Design review of a minibinder against a MaoC-like domain protein

The binder covered a surface of loops, strands and short stretches of helix on a MaoC-like domain-containing protein from Halieaceae, where charged side chains lay among prolines, glycine and aliphatic residues. All structures and outcomes described here were computed, and remain predictions unverified by measurement.

Target sequence: MWRFNNFEAGQTIALEDYPVTAEEIIEFATRYDPQPMHTDPVAAAHSPMGELIASGWHTCAIAMRLMCDAFITDSSSVAAPGVEQIQWLAPVRPGDIVSGHCMIEETRLSRSKPDRGVITAHVCLQRQDGVEVLHMKTTALYLV

Starting binder sequence: SLSPETQKRLEELIEEFEKIRKEYQKIAQKYEAQGGKDPKMAKRLEELKKQLGAIAFAKRALRQ

This is the structural model for those sequences.
Amino acid sequence: MWRFNNFEAGQTIALEDYPVTAEEIIEFATRYDPQPMHTDPVAAAHSPMGELIASGWHTCAIAMRLMCDAFITDSSSVAAPGVEQIQWLAPVRPGDIVSGHCMIEETRLSRSKPDRGVITAHVCLQRQDGVEVLHMKTTALYLV
Amino acid sequence: SLSPETQKRLEELIEEFEKIRKEYQKIAQKYEAQGGKDPKMAKRLEELKKQLGAIAFAKRALRQ
């Protein structure tokens, strides 16, 4: 189980591969971000991108899923007050395989509630060709 | 650093991955345009996804 003391500044946690399908790109975007470049492969073929691309928000959901699989689901997580920064750096396309890592920047005990601590981390995702697609800076709280 | 032979092999795998990915994208576009139900297209899409995974695995193995 990942508790506050199991995190260490400078630690890197590997995230597993996530294969991205055209179907899930359309499904996510139809529900949450129904721009034609994310939902309509024919319209996307005529766009500057030349093909369907995933919503940036879908890429964030993938990052969350990969963190859950790697450590959050088996942890003492109690709150996530925010994401301080999101950068969408390159497109995620049908058939891409996304992976990456979570780098722990800072750990500190909560001054007001010392039974928990604050973890600041960077989540970086890349495509199979090494192109970085997402960076997030996150803050989350874990019980000691 | 990587040997010239290993660097060339990695570049070949990157190119092969992109070739297969473009085929996957083309078939996926047709599959979705016809309602996402054609069983022959679905089978082909699964084969292509498997090939993409195999290429990615081979690439990762060369970097270790």

The 64-residue binder met the target mainly through its first helix, with a few contacts from its second. Each trial was compared with the template, the best design up to that point.

1. Arginine 44 to lysine gave a binder predicted to bind about as strongly as the template. Neither side chain at this second-helix position held a steady contact with the target, and the exchange conserved the positive charge. The template kept Arg44.

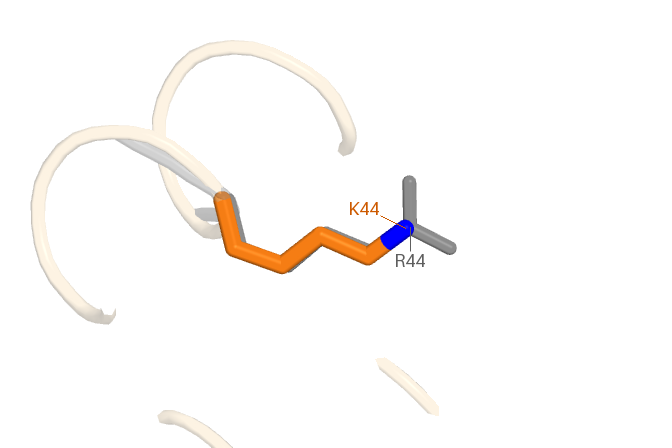
Arginine 44 to lysine, with the old side chain gray and the new one orange; target residues, blue in these close-ups, are too distant to be drawn here. Only one of the repeated predictions is pictured each time, with dashes for its possible hydrogen bonds; the text goes by what most predictions agree on, which may be fewer bonds.

2. Phenylalanine 17 to glutamine and lysine 49 to arginine were evaluated together, and the prediction was strongly unfavorable. Phe17, on the first helix, had packed against target Ile97 and Gln128, while Lys49, on the second, had grazed target Thr21. In a different pose, Gln17 hydrogen-bonded to target Asp17 and Arg49 lay against target Gln128. Losing the ring's packing was a plausible cause, though the pair could not be separated. Neither was kept.

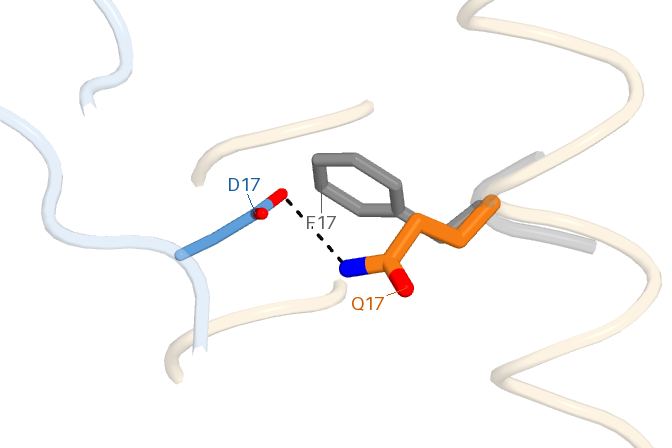
Phenylalanine 17 to glutamine beside target Asp17, with the old binder laid onto the new pose.

3. For glutamate 32 to valine, the predicted outcome was essentially unchanged affinity. Glu32, late in the first helix, had rested on target Ile26. The shorter valine found no steady partner and the binder took another pose, so the contacts did not explain the tie. The template stood.

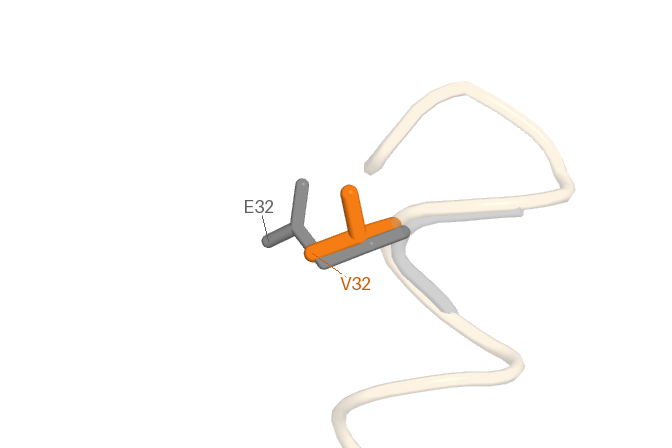
Glutamate 32 to valine, with the old binder laid onto the new pose and no target residue near enough to draw.

4. When leucine 52 to tryptophan was introduced, predicted binding declined sharply. Leu52 had packed from the second helix onto target Gly95, and the variant had no reliable pose. Glycine lets a partner approach the backbone closely, and the indole may have been too bulky for that fit. Leu52 stayed.

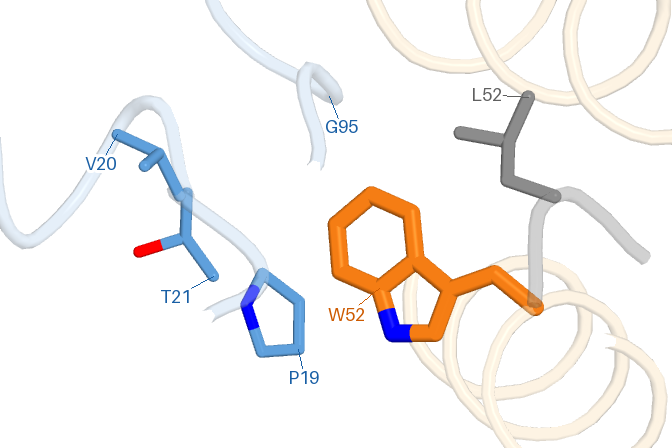
Leucine 52 to tryptophan near target Pro19, Val20, Thr21 and Gly95.

5. Arginine 21 to aspartate gave a binder predicted to bind far more weakly. From the first helix, Arg21 had formed salt bridges with target Glu51 and Asp96 and hydrogen-bonded to the backbone of target Pro94. It also packed on the target's Gly95 and Arg93, despite the latter's like charge. The variant could not be placed with confidence, probably because a short acid neither reached these partners nor complemented their carboxylates. It was dropped.

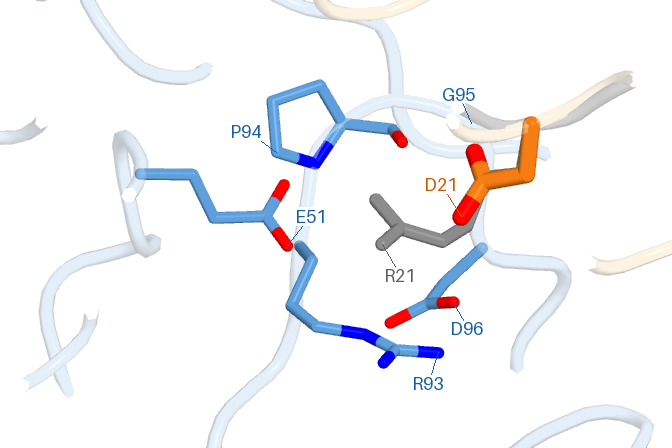
Arginine 21 to aspartate, laid onto the earlier pose, with target Glu51 and Arg93 through Asp96.

6. Arginine 21 to asparagine was evaluated with lysine 49 to histidine, and the predicted effect was strongly unfavorable. No dependable pose emerged. Asparagine lacked the length and charge for Arg21's salt bridges, which seemed a larger loss than Lys49's light touch on target Thr21, although neither substitution was tested alone. The template was unchanged.

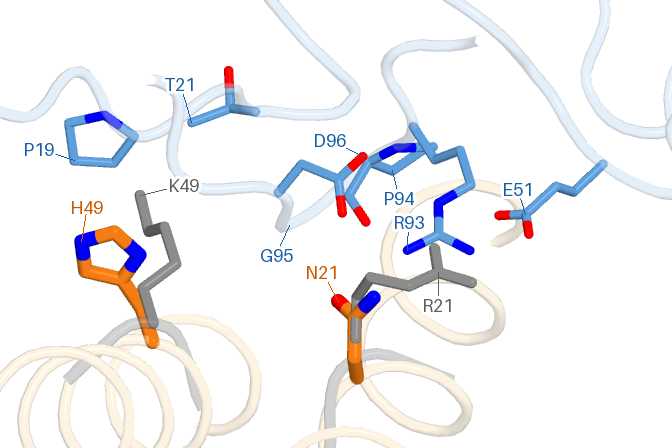
Arginine 21 to asparagine and lysine 49 to histidine, laid onto the earlier pose, near target Thr21, Glu51 and Arg93 through Asp96.

7. For arginine 21 to tryptophan, the predicted outcome was a large loss of affinity. The binder's placement was again uncertain. Tryptophan offered packing surface but no positive charge for target Glu51 and Asp96, suggesting that size alone could not replace arginine. Arg21 remained.

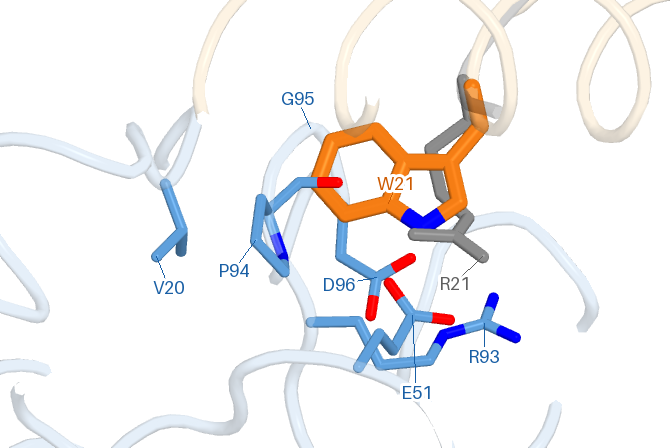
Arginine 21 to tryptophan, laid onto the earlier pose, with target Val20, Glu51 and Arg93 through Asp96.

8. When tyrosine 24 to phenylalanine and glutamate 32 to lysine were introduced, predicted binding declined. Tyr24, on the first helix, had packed on target Pro94 and Gly95 and hydrogen-bonded to the backbone of target Ala22. The pose changed, putting Phe24 against target Gln128 and Asp129 and leaving Lys32 without a steady contact. The missing hydroxyl may have mattered, but so may the charge reversal. Both were discarded.

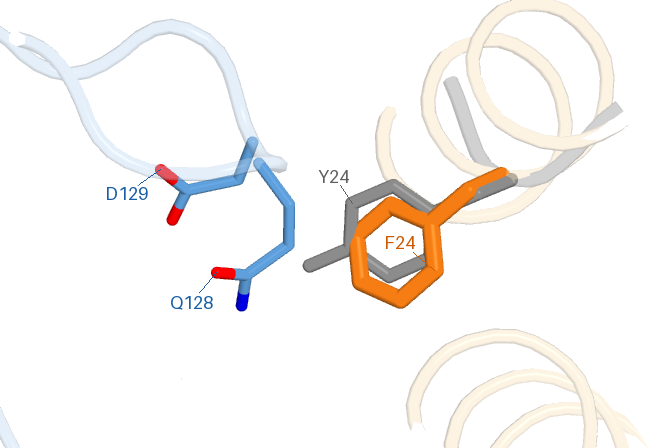
Tyrosine 24 to phenylalanine beside target Gln128 and Asp129, with the old binder laid onto the new pose.

9. Glutamine 25 to alanine gave a binder predicted to bind more strongly. Gln25 had pressed from the first helix against target Glu51, whereas alanine only brushed that residue and target Pro94. Binder Glu32 also gained packing on target Pro41. A small, helix-favoring residue may have let the helix settle more comfortably. This design became the template.

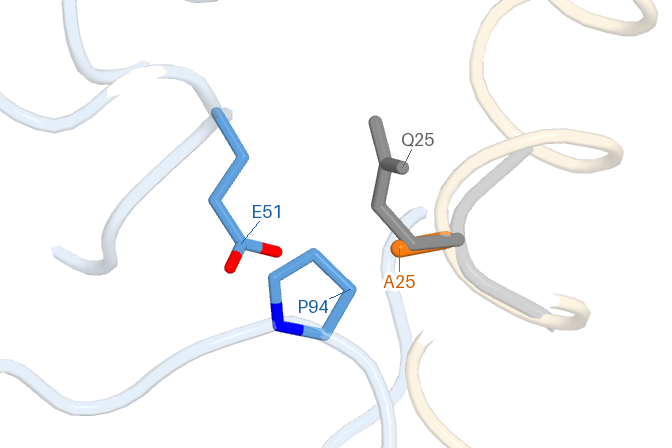
Glutamine 25 to alanine near target Glu51 and Pro94.

10. Tyrosine 24 to tryptophan was evaluated, and the prediction was strongly unfavorable. No convincing pose was found. The larger ring probably fitted poorly over target Pro94 and Gly95, and it had no hydroxyl to offer the backbone of target Ala22. Tyr24 was retained.

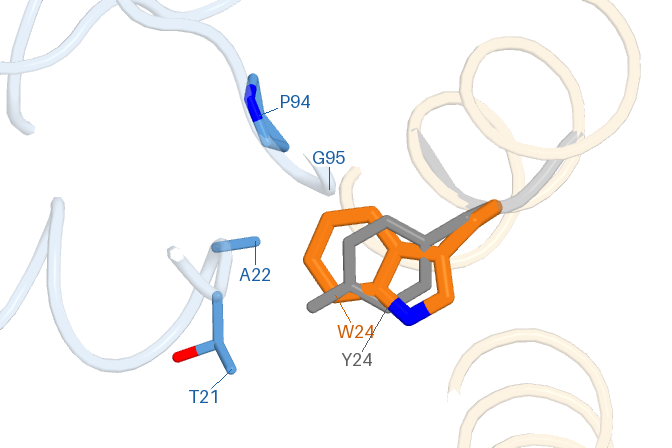
Tyrosine 24 to tryptophan, laid onto the earlier pose, with target Thr21, Ala22, Pro94 and Gly95.

11. For arginine 21 to lysine, the predicted outcome was little change in affinity. Yet the binder moved, and Lys21 merely grazed target Gln128, reproducing none of arginine's salt bridges or its backbone hydrogen bond. The contacts left the tie unexplained, and gave no evidence that lysine could do the same job. The template kept arginine.

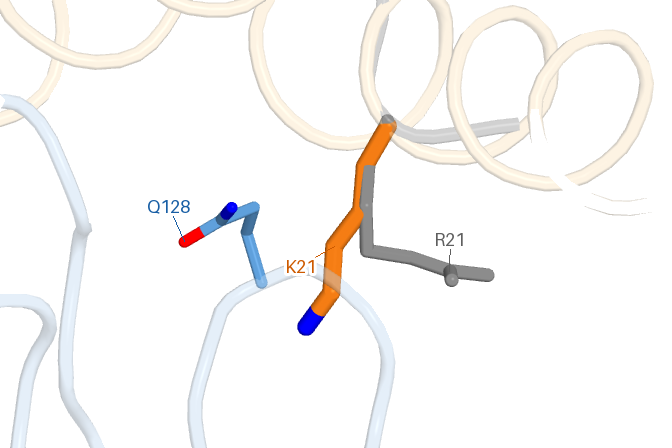
Arginine 21 to lysine near target Gln128, with the old binder laid onto the new pose.

12. When phenylalanine 17 to alanine was introduced, predicted binding fell steeply. The ring had covered target Gly95, Ile97 and Gln128, while alanine made no lasting contact and the pose changed. This single substitution suggested that a large hydrophobic side chain anchored the binder here. Phe17 stayed.

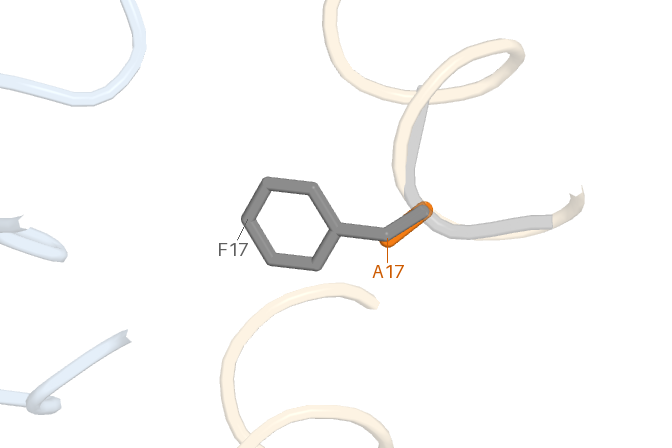
Phenylalanine 17 to alanine, with the old binder laid onto the new pose and no target residue within drawing range.

13. Glutamine 29 to glutamate with lysine 59 to isoleucine gave a binder predicted to bind more strongly. Glu29, on the first helix, preserved the packing on target Pro41 but brought a like charge near target Glu51. On the second helix, Ile59 gave up lysine's hydrogen bond to the backbone of target Gln128 and scarcely touched that residue, while binder Arg63 gained such a bond. Binder Glu32 moved off target Pro41 and against the like-charged target Glu23. These mixed changes did not clearly explain the gain, and both substitutions entered the template.

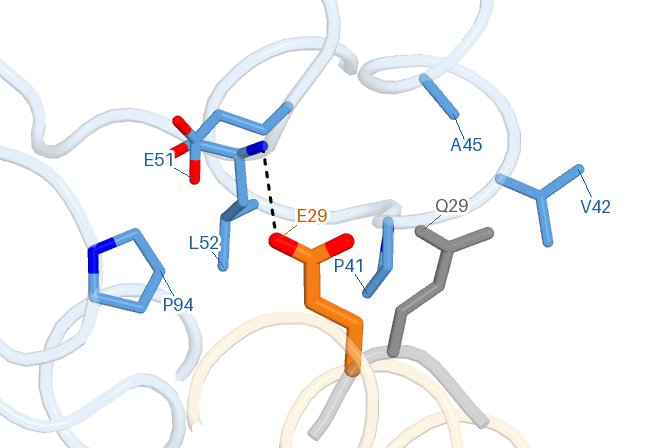
Glutamine 29 to glutamate near target Pro41, Val42, Ala45, Glu51, Leu52 and Pro94.

14. Glutamate 29 to aspartate was evaluated with lysine 49 to leucine, and the predicted effect was strongly unfavorable. The variant had no trustworthy pose. Aspartate shortened the side chain facing target Pro41 and is less suited to helices, while leucine removed a charge near target Thr21. Either could have contributed, and neither was kept.

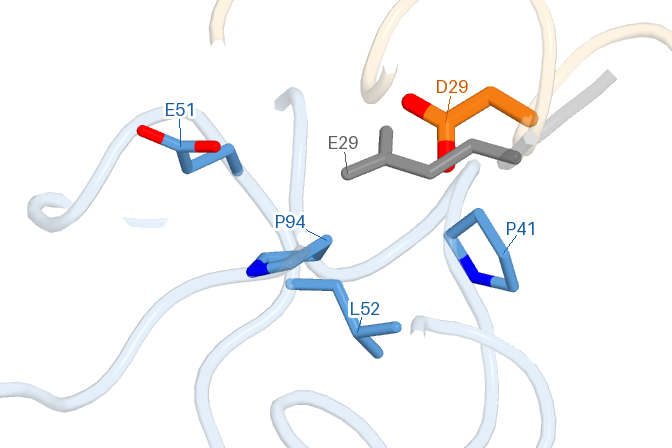
Glutamate 29 to aspartate, laid onto the earlier pose, with target Pro41, Glu51, Leu52 and Pro94.

15. For glutamate 29 to aspartate with leucine 52 to lysine, the predicted outcome was a large loss of affinity. Asp29 still met target Pro41 and Lys52 still met target Gly95. However, binder Tyr24 and Arg63 lost their hydrogen bonds to the target backbone, and binder Glu32 left target Ile26. The interface appeared to loosen broadly, with neither substitution singled out. The template stood.

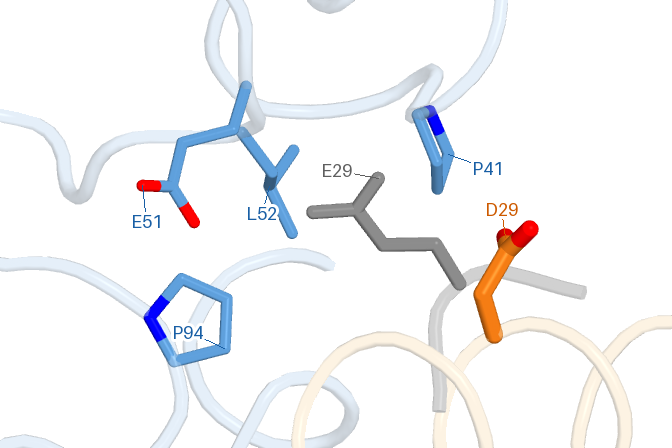
Glutamate 29 to aspartate beside target Pro41, Glu51, Leu52 and Pro94.

16. When glutamate 32 to tyrosine was introduced, predicted binding improved. Glu32 had packed on target Ile26 and Glu23, close to the latter's negative charge. Tyrosine removed that pairing and spanned target Ile26 and Pro41, nonpolar surfaces that probably suited a broad ring. Binder Phe17, Glu29 and Lys49 also gained packing on target Gly95, Val42 and Thr21, respectively. Tyr32 joined the template.

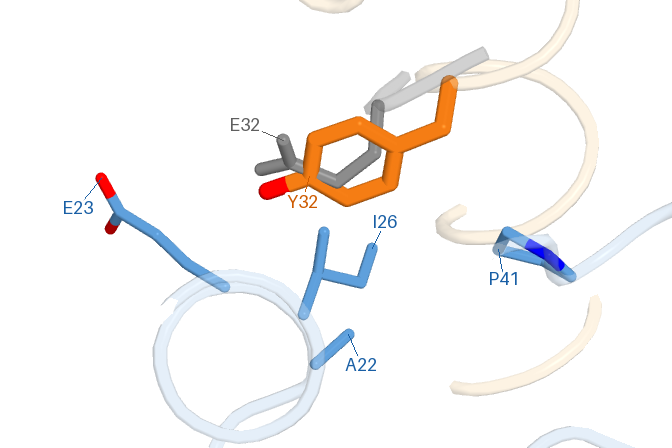
Glutamate 32 to tyrosine near target Ala22, Glu23, Ile26 and Pro41.

17. Phenylalanine 17 to methionine with tyrosine 24 to leucine gave a binder predicted to bind far more weakly. Met17 held target Ile97 and Gln128 but lost Gly95 and Asp96. Leu24 held target Pro94 and Gly95 but lost the hydrogen bond to Ala22. Binder Arg21 added packing on target Asp96, while binder Arg63 lost its backbone bond. Hydrophobicity alone seemed insufficient at one or both positions, and both rings were retained.

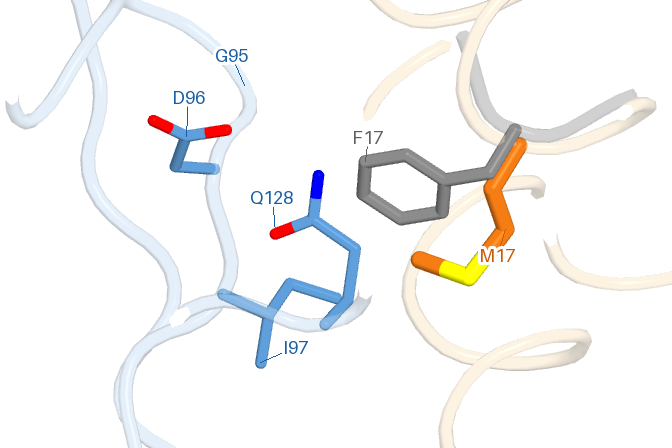
Phenylalanine 17 to methionine beside target Gly95, Asp96, Ile97 and Gln128.

18. Alanine 25 to glutamine and isoleucine 59 to asparagine were evaluated together, and the prediction was strongly unfavorable. Both original residues had touched the target only lightly, yet the variant could not be placed reliably. Restoring Gln25 undid an earlier gain, but the starting design had accommodated it, so Asn59, a poor helix former, may have contributed. Both were dropped.

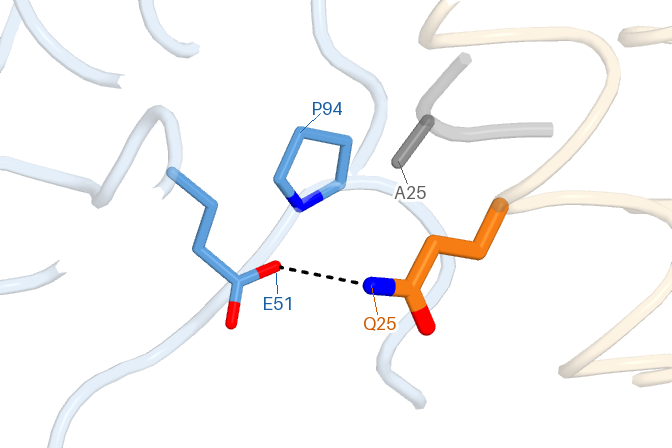
Alanine 25 to glutamine near target Glu51 and Pro94.

19. For glutamate 18 to methionine, the predicted outcome was a large loss of affinity. Glu18 had formed a salt bridge from the first helix to target Arg93, and with neutral methionine no clear pose remained. The acid may also have eased the closeness of binder Arg21 to that same target arginine. Glu18 stayed.

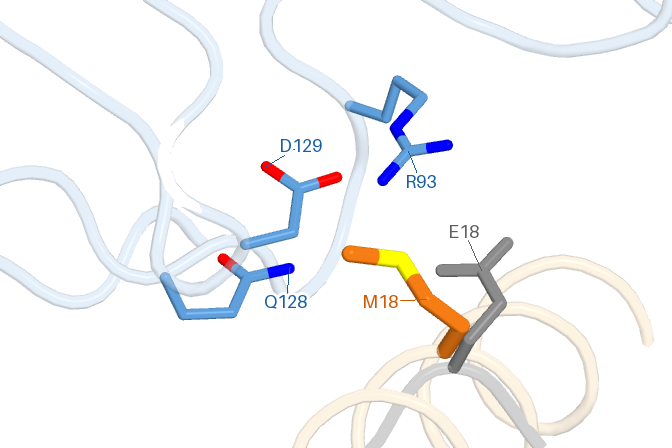
Glutamate 18 to methionine, laid onto the earlier pose, with target Arg93, Gln128 and Asp129.

The best design came from trial 16 and carried Ala25, Glu29, Tyr32 and Ile59. It was predicted to bind far better than the starting design, with a confidently modelled interface.

Final binder sequence: SLSPETQKRLEELIEEFEKIRKEYAKIAEKYYAQGGKDPKMAKRLEELKKQLGAIAFAIRALRQ

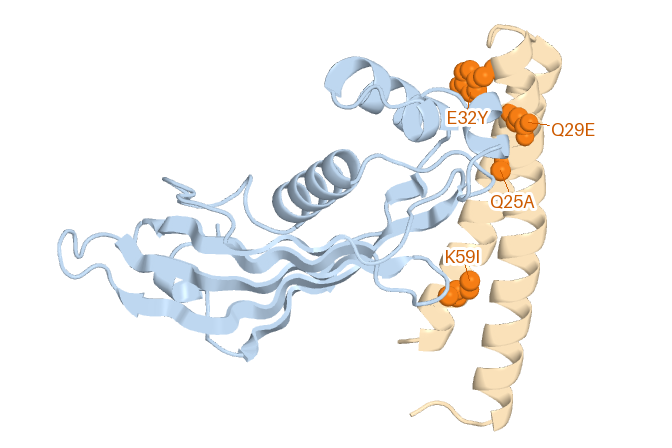
The final complex, with the target pale blue, the binder pale orange and the side chains that differ from the start as orange spheres.

The predictions favored a first helix built around the target's Arg93 to Ile97 stretch. Binder Phe17 supplied a ring over target Gly95 to Ile97 and Gln128, and binder Glu18 an acid for target Arg93. Binder Arg21 reached target Glu51 and the Pro94 backbone, while binder Tyr24 combined packing with a hydrogen bond to the target's Ala22 backbone. Further along, the predictions preferred a small residue at binder position 25 and tyrosine at 32, against target Ile26 and Pro41. Glu29 and Ile59 were supported only as a pair. On the second helix, binder Leu52 covered target Gly95, and binder Arg60 and Arg63 made polar contacts that were never tested by substitution.

The predictions argued against tryptophan at binder positions 21, 24 or 52, against shrinking Phe17, and against removing the charge of Glu18 or Arg21. Aspartate at 29 also warranted caution, although it was only ever tried alongside another substitution.